The target is a plasmid stabilization protein from Bacillota. Its site is a largely helical surface, offering an antibody Fv both hydrophobic side chains and a cluster of positive charges.

Target sequence: MNQNYKIVINKNALKFINKQDTQQRKRILSAIYGLPKGDVKKLKGNEYYRLRIGDIRVIFTKNDKELIILVIDIGNRGQVYEGL

Starting Fv: VH: EVQLLESGGGLVQPGGSLRLSCAASGFISSKYIMSWVRQAPGKGLEWVSSIWEILDLKYYADSVKGRFTISRDNSKNTLYLQMNSLRAEDTAVYYCARTDFSSGRDGYPMDVWGQGTTVTVSS VL: QAVLTQPASLSASPGASASLTCTLRSGFSVGSYDIYWYQQKPGSPPQYLLRYKSDSDKQQGSGVPSRFSGSKDASANAGILLISGLQSEDEADYYCMIGHSDGEVFGGGTKLTVL

Here is the predicted structure of the unmutated complex.
Amino acid sequence: MNQNYKIVINKNALKFINKQDTQQRKRILSAIYGLPKGDVKKLKGNEYYRLRIGDIRVIFTKNDKELIILVIDIGNRGQVYEGL
Amino acid sequence: EVQLLESGGGLVQPGGSLRLSCAASGFISSKYIMSWVRQAPGKGLEWVSSIWEILDLKYYADSVKGRFTISRDNSKNTLYLQMNSLRAEDTAVYYCARTDFSSGRDGYPMDVWGQGTTVTVSS
Amino acid sequence: QAVLTQPASLSASPGASASLTCTLRSGFSVGSYDIYWYQQKPGSPPQYLLRYKSDSDKQQGSGVPSRFSGSKDASANAGILLISGLQSEDEADYYCMIGHSDGEVFGGGTKLTVL
Repeated sequence: MNQNYKIVINKNALKFINKQDTQQRKRILSAIYGLPKGDVKKLKGNEYYRLRIGDIRVIFTKNDKELIILVIDIGNRGQVYEGL
Repeated sequence: EVQLLESGGGLVQPGGSLRLSCAASGFISSKYIMSWVRQAPGKGLEWVSSIWEILDLKYYADSVKGRFTISRDNSKNTLYLQMNSLRAEDTAVYYCARTDFSSGRDGYPMDVWGQGTTVTVSS
Repeated sequence: QAVLTQPASLSASPGASASLTCTLRSGFSVGSYDIYWYQQKPGSPPQYLLRYKSDSDKQQGSGVPSRFSGSKDASANAGILLISGLQSEDEADYYCMIGHSDGEVFGGGTKLTVL
């Protein structure tokens, strides 16, 4: 639990995390709970951000007024929809 | 000030049952991955079970699946290990351990360990 | 077919260096894993030392002296804990660990004697 943001992870992202082995689950969760730090870029044409963890991409929204980060999708490169 | 204290160990016959407790203080244990790790006399460390509260998931080593159940009582900030159908090879010091992953990319070791509680399974 | 293999014992002199190996079984590539290292002194629980993935992705445990360091030998498929400037207090059992499948896997441990 870093910074002043509450982290919320949607069910589909949790499913992806649960399918990973222990090492990868640890790395993914650690990176998510370090948000907004990390390899983060704002996606063009929408209000989403992307966190990169090696070949894994995490798509999230950041509400600065309510201090909430919502993880909405996670997958390998090419499995995360660019048209969000 | 961050501490883990195991209790509930003792002498039990094969086929018997025992419940271990791990009282956490100085932090909210439901925000961490909590694990049981055991060490047989003169032997190495063996991971037994983990509870990943954030994912609402529990994991077990193959050697204990179906016999051991990890659980948590959040009102008491306490981790449990219910051990059933005990065998001689379950004889060990049982440690509880905390994995902190809130620091992001700095790693996620088992950074806090209790002193252990001893379980002896013997006729 | 242990996943992680460590030599049972190792001896070294005060002031020298000790290189503790943690070899992954065939089918595992050491380059793919975070290697965690723990120290255990008699009568005490283990204590976290460090994690090594690569030179750009590693972590020293809180209060752990810089003479403890991690590396990897890819040709041996092994993680390495290097302890330089050995002191008598470094005499202990050392365990490596990786995350694998549903949980954690420890090596068998190395007893380091400082003589």

Numbering runs sequentially along each chain. Antibody residues carry VH or VL, and unprefixed residues belong to the target. Every structure and change in binding here is predicted, not measured.

Initially, CDR-H2 covers the hydrophobic L14, I17, L29 and Y33, while CDR-H3 lies around S30. CDR-L1 meets Q23 and R27, and CDR-L3 meets T22 and K26. This design is our first reference, and each round edits the best design so far.

## Round 1

The binder bearing VH Y59F + VH Y108L is predicted to hold the target less well than the reference. VH Y59 in CDR-H2 hydrogen-bonds to N18, and VH Y108 in CDR-H3 lies against K26, R27 and S30. Losing a hydroxyl or a broad ring could matter, but the variant cannot be placed reliably.

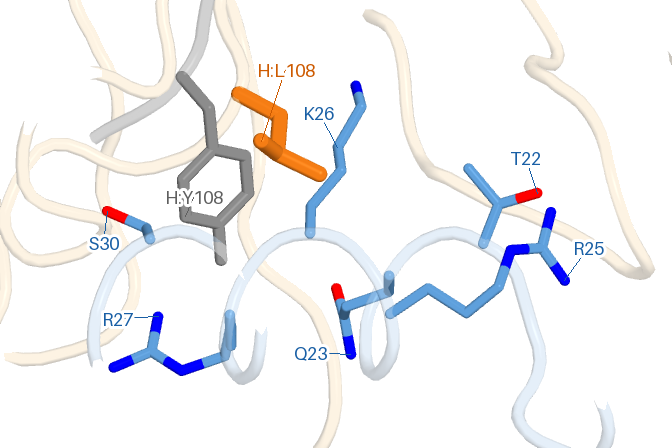
VH Y108L is overlaid on the reference pose near K26, R27 and S30, with the old side chain gray, the new orange and target residues blue. In every panel, a dashed line is a polar contact in that particular model; the text goes by what most predictions agree on, which may be fewer bonds.

## Round 2

When VL D34Y + VL E104D is applied, binding is expected to weaken. The reference pairs VL D34 (CDR-L1) with R27 and VL E104 (CDR-L3) with K26. One edit removes a charge and the other shortens its reach, plausibly disturbing these salt bridges, though no dependable structure confirms this.

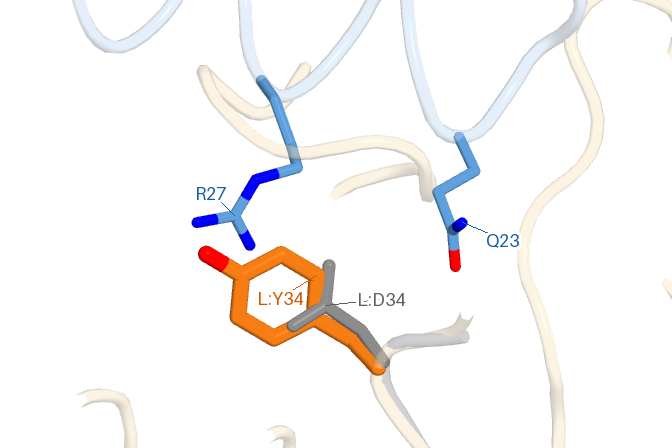
VL D34Y is overlaid on the reference pose beside Q23 and R27.

## Round 3

In the VH G104H + VL D102W variant, predicted recognition is poorer. Both original residues bond through backbone, VH G104 to S30 and VL D102 to T22. The new geometry is uncertain, but rings may crowd these close approaches.

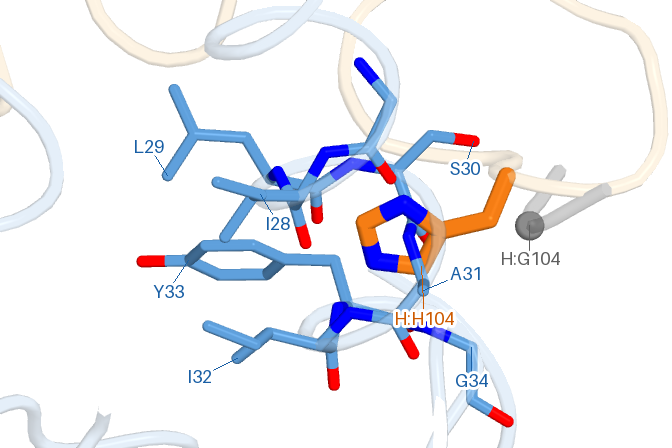
VH G104H is superimposed on the reference pose around S30.

## Round 4

With VH Y59F + VL S101G, the modelled binder holds the target far better. VH F59 stays against R25 but gives up the N18 hydrogen bond, while VL G101 keeps serine's backbone bonds to T22. The contacts alone do not explain the gain; perhaps glycine lets CDR-L3 settle with less strain. Both edits enter the reference.

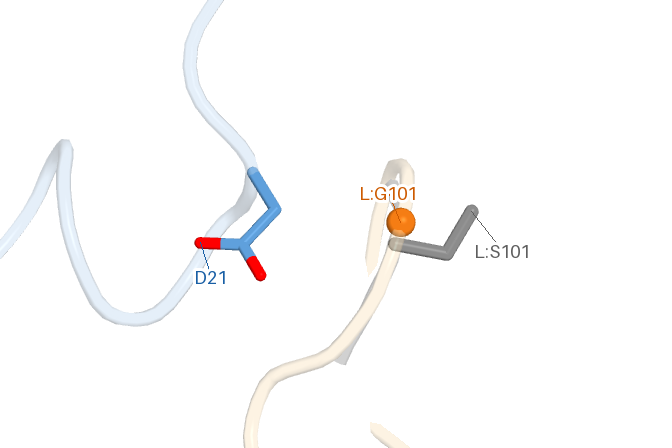
VL S101G is shown beside D21.

## Round 5

Applying VL Y33F + VL G101I should weaken binding greatly. VL Y33 in CDR-L1 only grazes Q23, whereas VL G101 bonds backbone to backbone with T22. Branched isoleucine may obstruct that approach, although no reliable pose emerges and the edits are not separated.

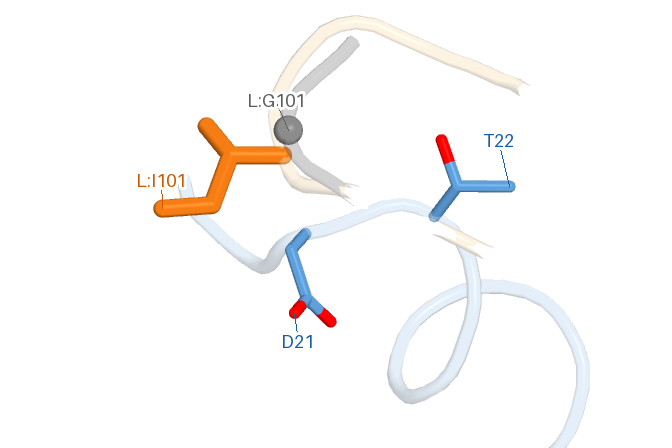
VL G101I is laid over the reference pose near D21 and T22.

## Round 6

For VH T99E + VL Y33G + VL G103F, computed recognition is far poorer. VH T99 (CDR-H3) and VL Y33 merely brush the target, while the VL G103 backbone bonds to T22. With no settled structure, we can only infer that phenylalanine crowds CDR-L3 or that the other edits unsettle their loops.

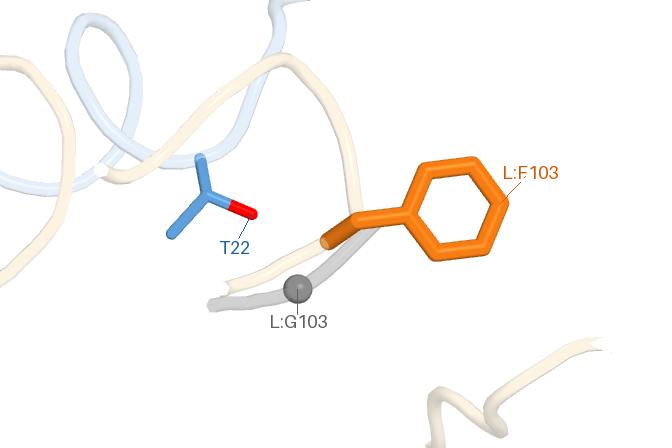
VL G103F is overlaid on the reference pose beside T22.

## Round 7

The binder bearing VH F59Y + VH Y108H is predicted to hold about as well as the reference. The restored tyrosine hydrogen-bonds to N18 and R25. Histidine stays against K26 and S30 and adds a backbone bond to K26, but leaves R27, which also loses its salt bridge with VL D34. Gains and losses may cancel, and the reference stands.

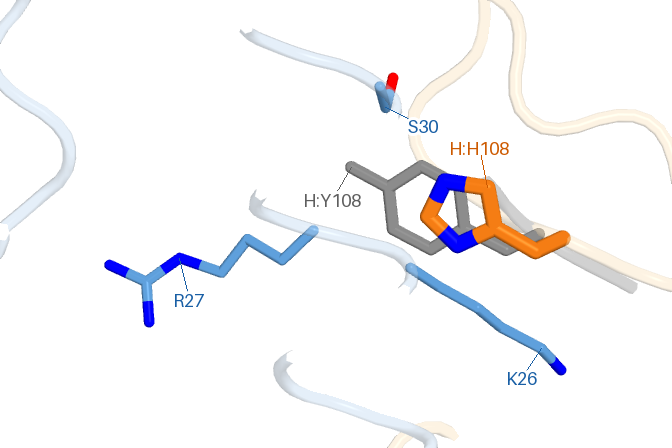
VH Y108H is shown with K26, R27 and S30.

## Round 8

When VH D106G + VH Y108L + VL E104D is applied, binding is expected to strengthen. VH D106 has no steady partner, whereas its glycine replacement makes backbone hydrogen bonds to R27 and S30. VH L108 trades R27 for hydrophobic L29, and VL D104 retains the K26 salt bridge.

Removing the aspartate may let CDR-H3 approach the helix, though no edit is isolated. All three enter the reference, including two from earlier losing pairs: a combination's result need not apply to each member.

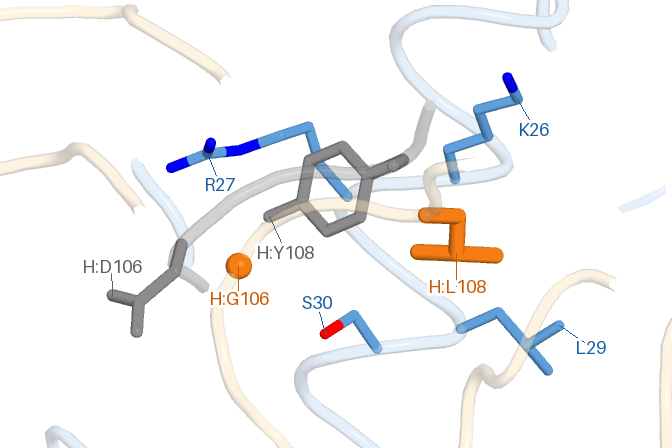
VH Y108L and VH D106G appear with K26, R27, L29 and S30.

## Round 9

In the VH I54L + VL G103L variant, predicted recognition falls sharply. VH I54 in CDR-H2 rests on L29 and Y33, and VL G103 bonds to T22. Altered branching could spoil the first fit and added bulk the second, but the variant's placement is unresolved.

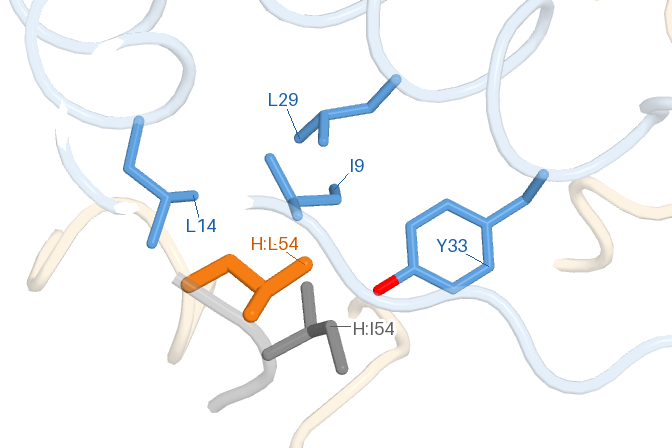
VH I54L is shown among I9, L14, L29 and Y33.

## Round 10

With VL R51L + VL G103L, the modelled binder holds far less well. Framework residue VL R51 sits near the likewise positive R27, so leucine might relieve repulsion, yet no convincing complex results. Another loss involving VL G103 suggests that this position needs glycine, although it has not been changed alone.

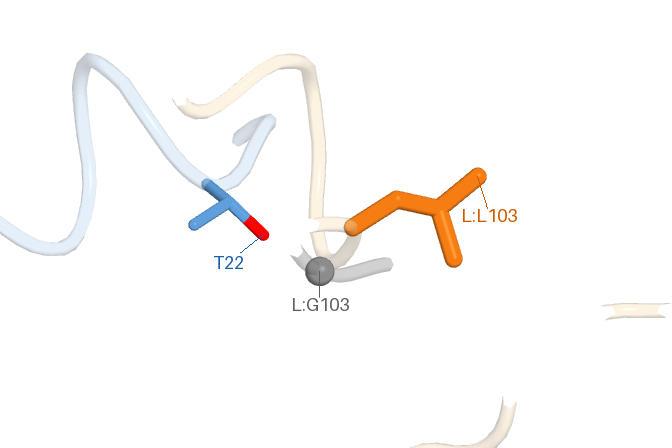
VL G103L is superimposed on the reference pose near T22.

## Round 11

Applying VH W52Y + VL G99D should weaken binding severely. VH W52 in CDR-H2 spans R25, K26 and L29, while VL G99 in CDR-L3 skims D21, T22 and Q23. The new contacts are uncertain; tyrosine may cover less surface, and aspartate may repel D21.

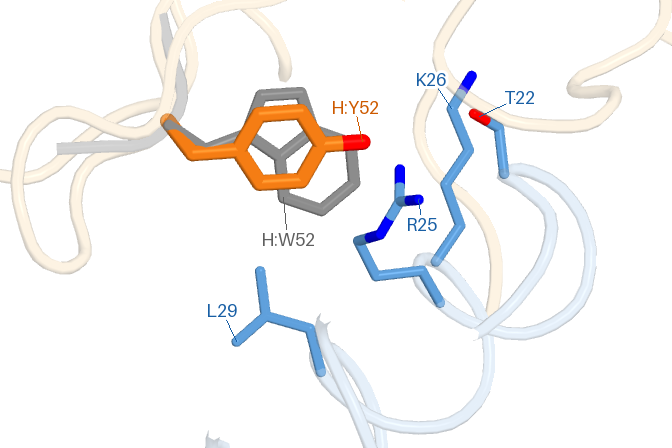
VH W52Y is overlaid on the reference pose by T22, R25, K26 and L29.

## Round 12

For VH L57D + VH G106D, computed recognition is much poorer. VH L57 in CDR-H2 leans on N18, and VH G106 bonds to R27 and S30. No trustworthy pose emerges, but carboxylates may be costly to shield from water here, even near a positive surface.

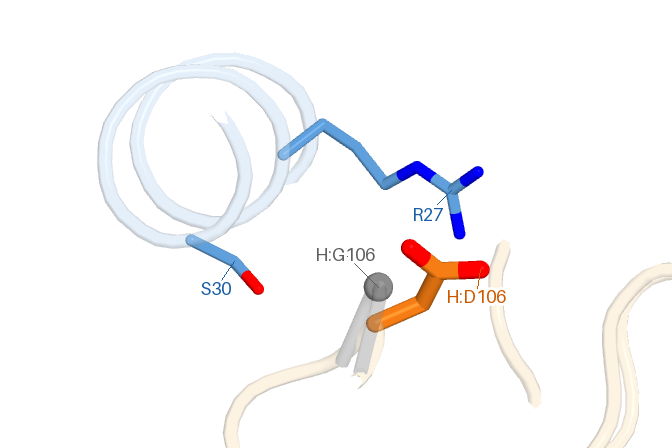
VH G106D is laid over the reference pose beside R27 and S30.

## Round 13

The binder bearing VH G106Q + VL D34N is predicted to hold far worse than the reference. VL D34 hydrogen-bonds to Q23 and pairs with R27; asparagine keeps its size but cannot form a salt bridge. Glutamine may also hinder the VH G106 backbone's approach to S30. Without a firm structure, both explanations remain inferences.

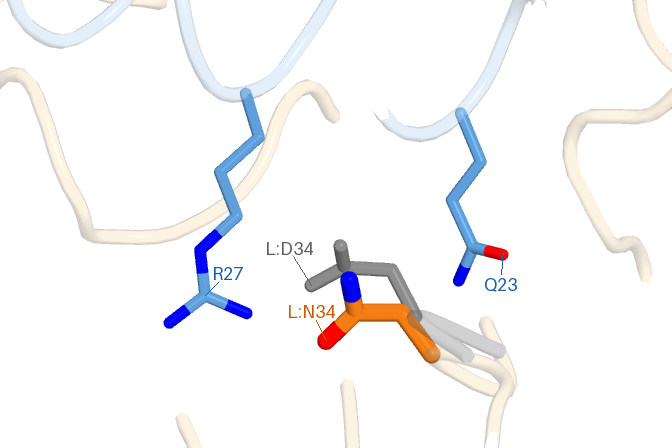
VL D34N is shown with Q23 and R27.

## Round 14

When VL G101N + VL G103T is applied, binding is expected to weaken greatly. Both glycines make backbone bonds to T22, and VL G101 also reaches D21. The variant has no clear pose, but even modest polar side chains seem unwelcome in at least one of these positions.

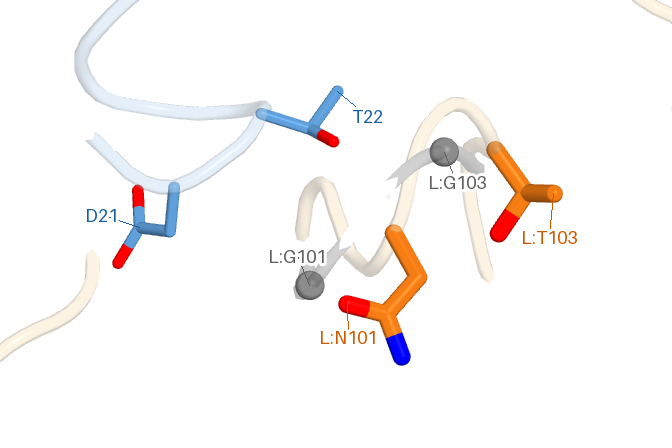
VL G101N and VL G103T appear beside D21 and T22.

## Round 15

In the VH F59T + VH S103K variant, predicted recognition improves. Threonine only brushes R25, where phenylalanine lies against it, and VH position 103 in CDR-H3 has no stable contact before or after. Nearby, VH L57 gains R25 and VH L55 gains a backbone bond to N18, while VH W52 loses K26. A smaller side chain may let CDR-H2 resettle, though lysine could contribute indirectly. Both edits enter the reference.

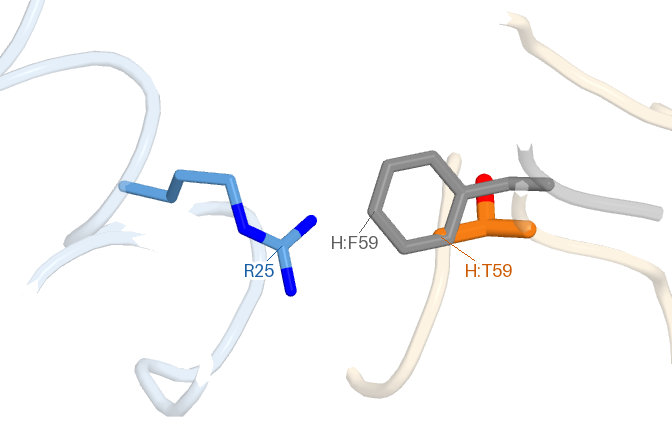
VH F59T is shown beside R25.

## Round 16

With VH L57T + VL D34H + VL D57Q, the modelled binder holds far less well. In the reference, VL D34 and VL D57 (CDR-L2) both form salt bridges with R27, and VH L57 covers N18 and R25. Removing both acids and shortening the leucine probably undermines these contacts, though the resulting arrangement is unclear.

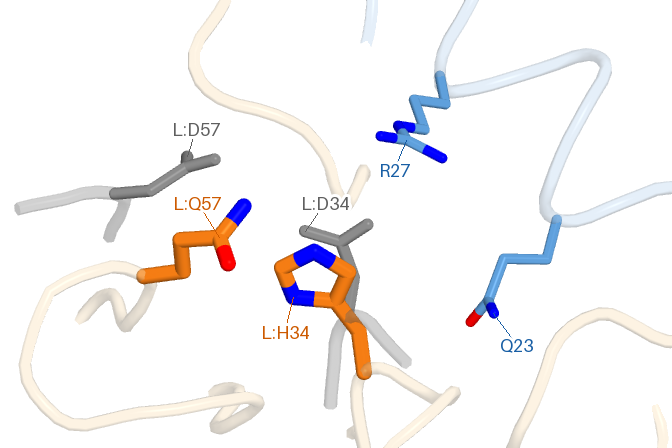
VL D34H and VL D57Q appear with Q23 and R27.

## Round 17

Applying VH L57N + VL D57N + VL D102H should weaken binding sharply. VH N57 gains a hydrogen bond to N18 but loses R25. VL N57 forfeits the R27 salt bridge, and VL D34 loses a bond to Q23. VL H102 keeps the backbone bond to T22 and adds another to R25. The new hydrogen bonds apparently cannot replace the lost packing and charge pairing.

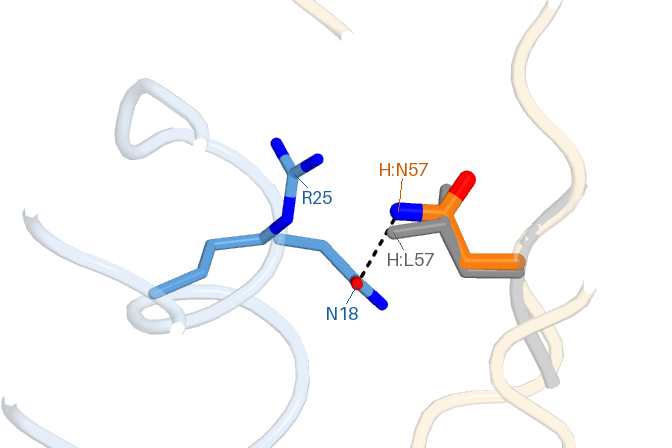
VH L57N is shown with N18 and R25.

## What the predictions favor

The best design comes from round 15 and is predicted to bind far better than the start. It carries VH Y59T + VH S103K + VH D106G + VH Y108L + VL S101G + VL E104D.

Final Fv: VH: EVQLLESGGGLVQPGGSLRLSCAASGFISSKYIMSWVRQAPGKGLEWVSSIWEILDLKTYADSVKGRFTISRDNSKNTLYLQMNSLRAEDTAVYYCARTDFSKGRGGLPMDVWGQGTTVTVSS VL: QAVLTQPASLSASPGASASLTCTLRSGFSVGSYDIYWYQQKPGSPPQYLLRYKSDSDKQQGSGVPSRFSGSKDASANAGILLISGLQSEDEADYYCMIGHGDGDVFGGGTKLTVL

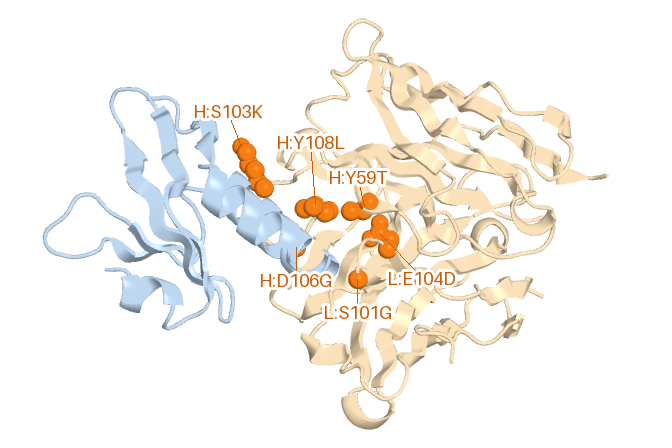
The whole complex shows the target in pale blue and the binder in pale orange, with side chains that differ from the start as orange spheres.

Because edits always come in groups, preferences at single positions are inferred. The predictions favor aromatic and aliphatic cover from VH W52, VH I54, VH L55, VH L57 and VH F101 across I17, N18, R25, L29 and Y33, with VH L108 against K26 and S30. VH position 59 need not be aromatic. They also favor acids facing the basic residues: VL D34 and VL D57 at R27, and VL D104 at K26.

Where loops bond through backbone, glycine is favored: VH G104, VH G106 and VH G107 at S30, and VL G101 and VL G103 at T22. The changes to avoid, by these predictions, are adding bulk at those close approaches, neutralizing the acids around R27, and making VH L57 polar.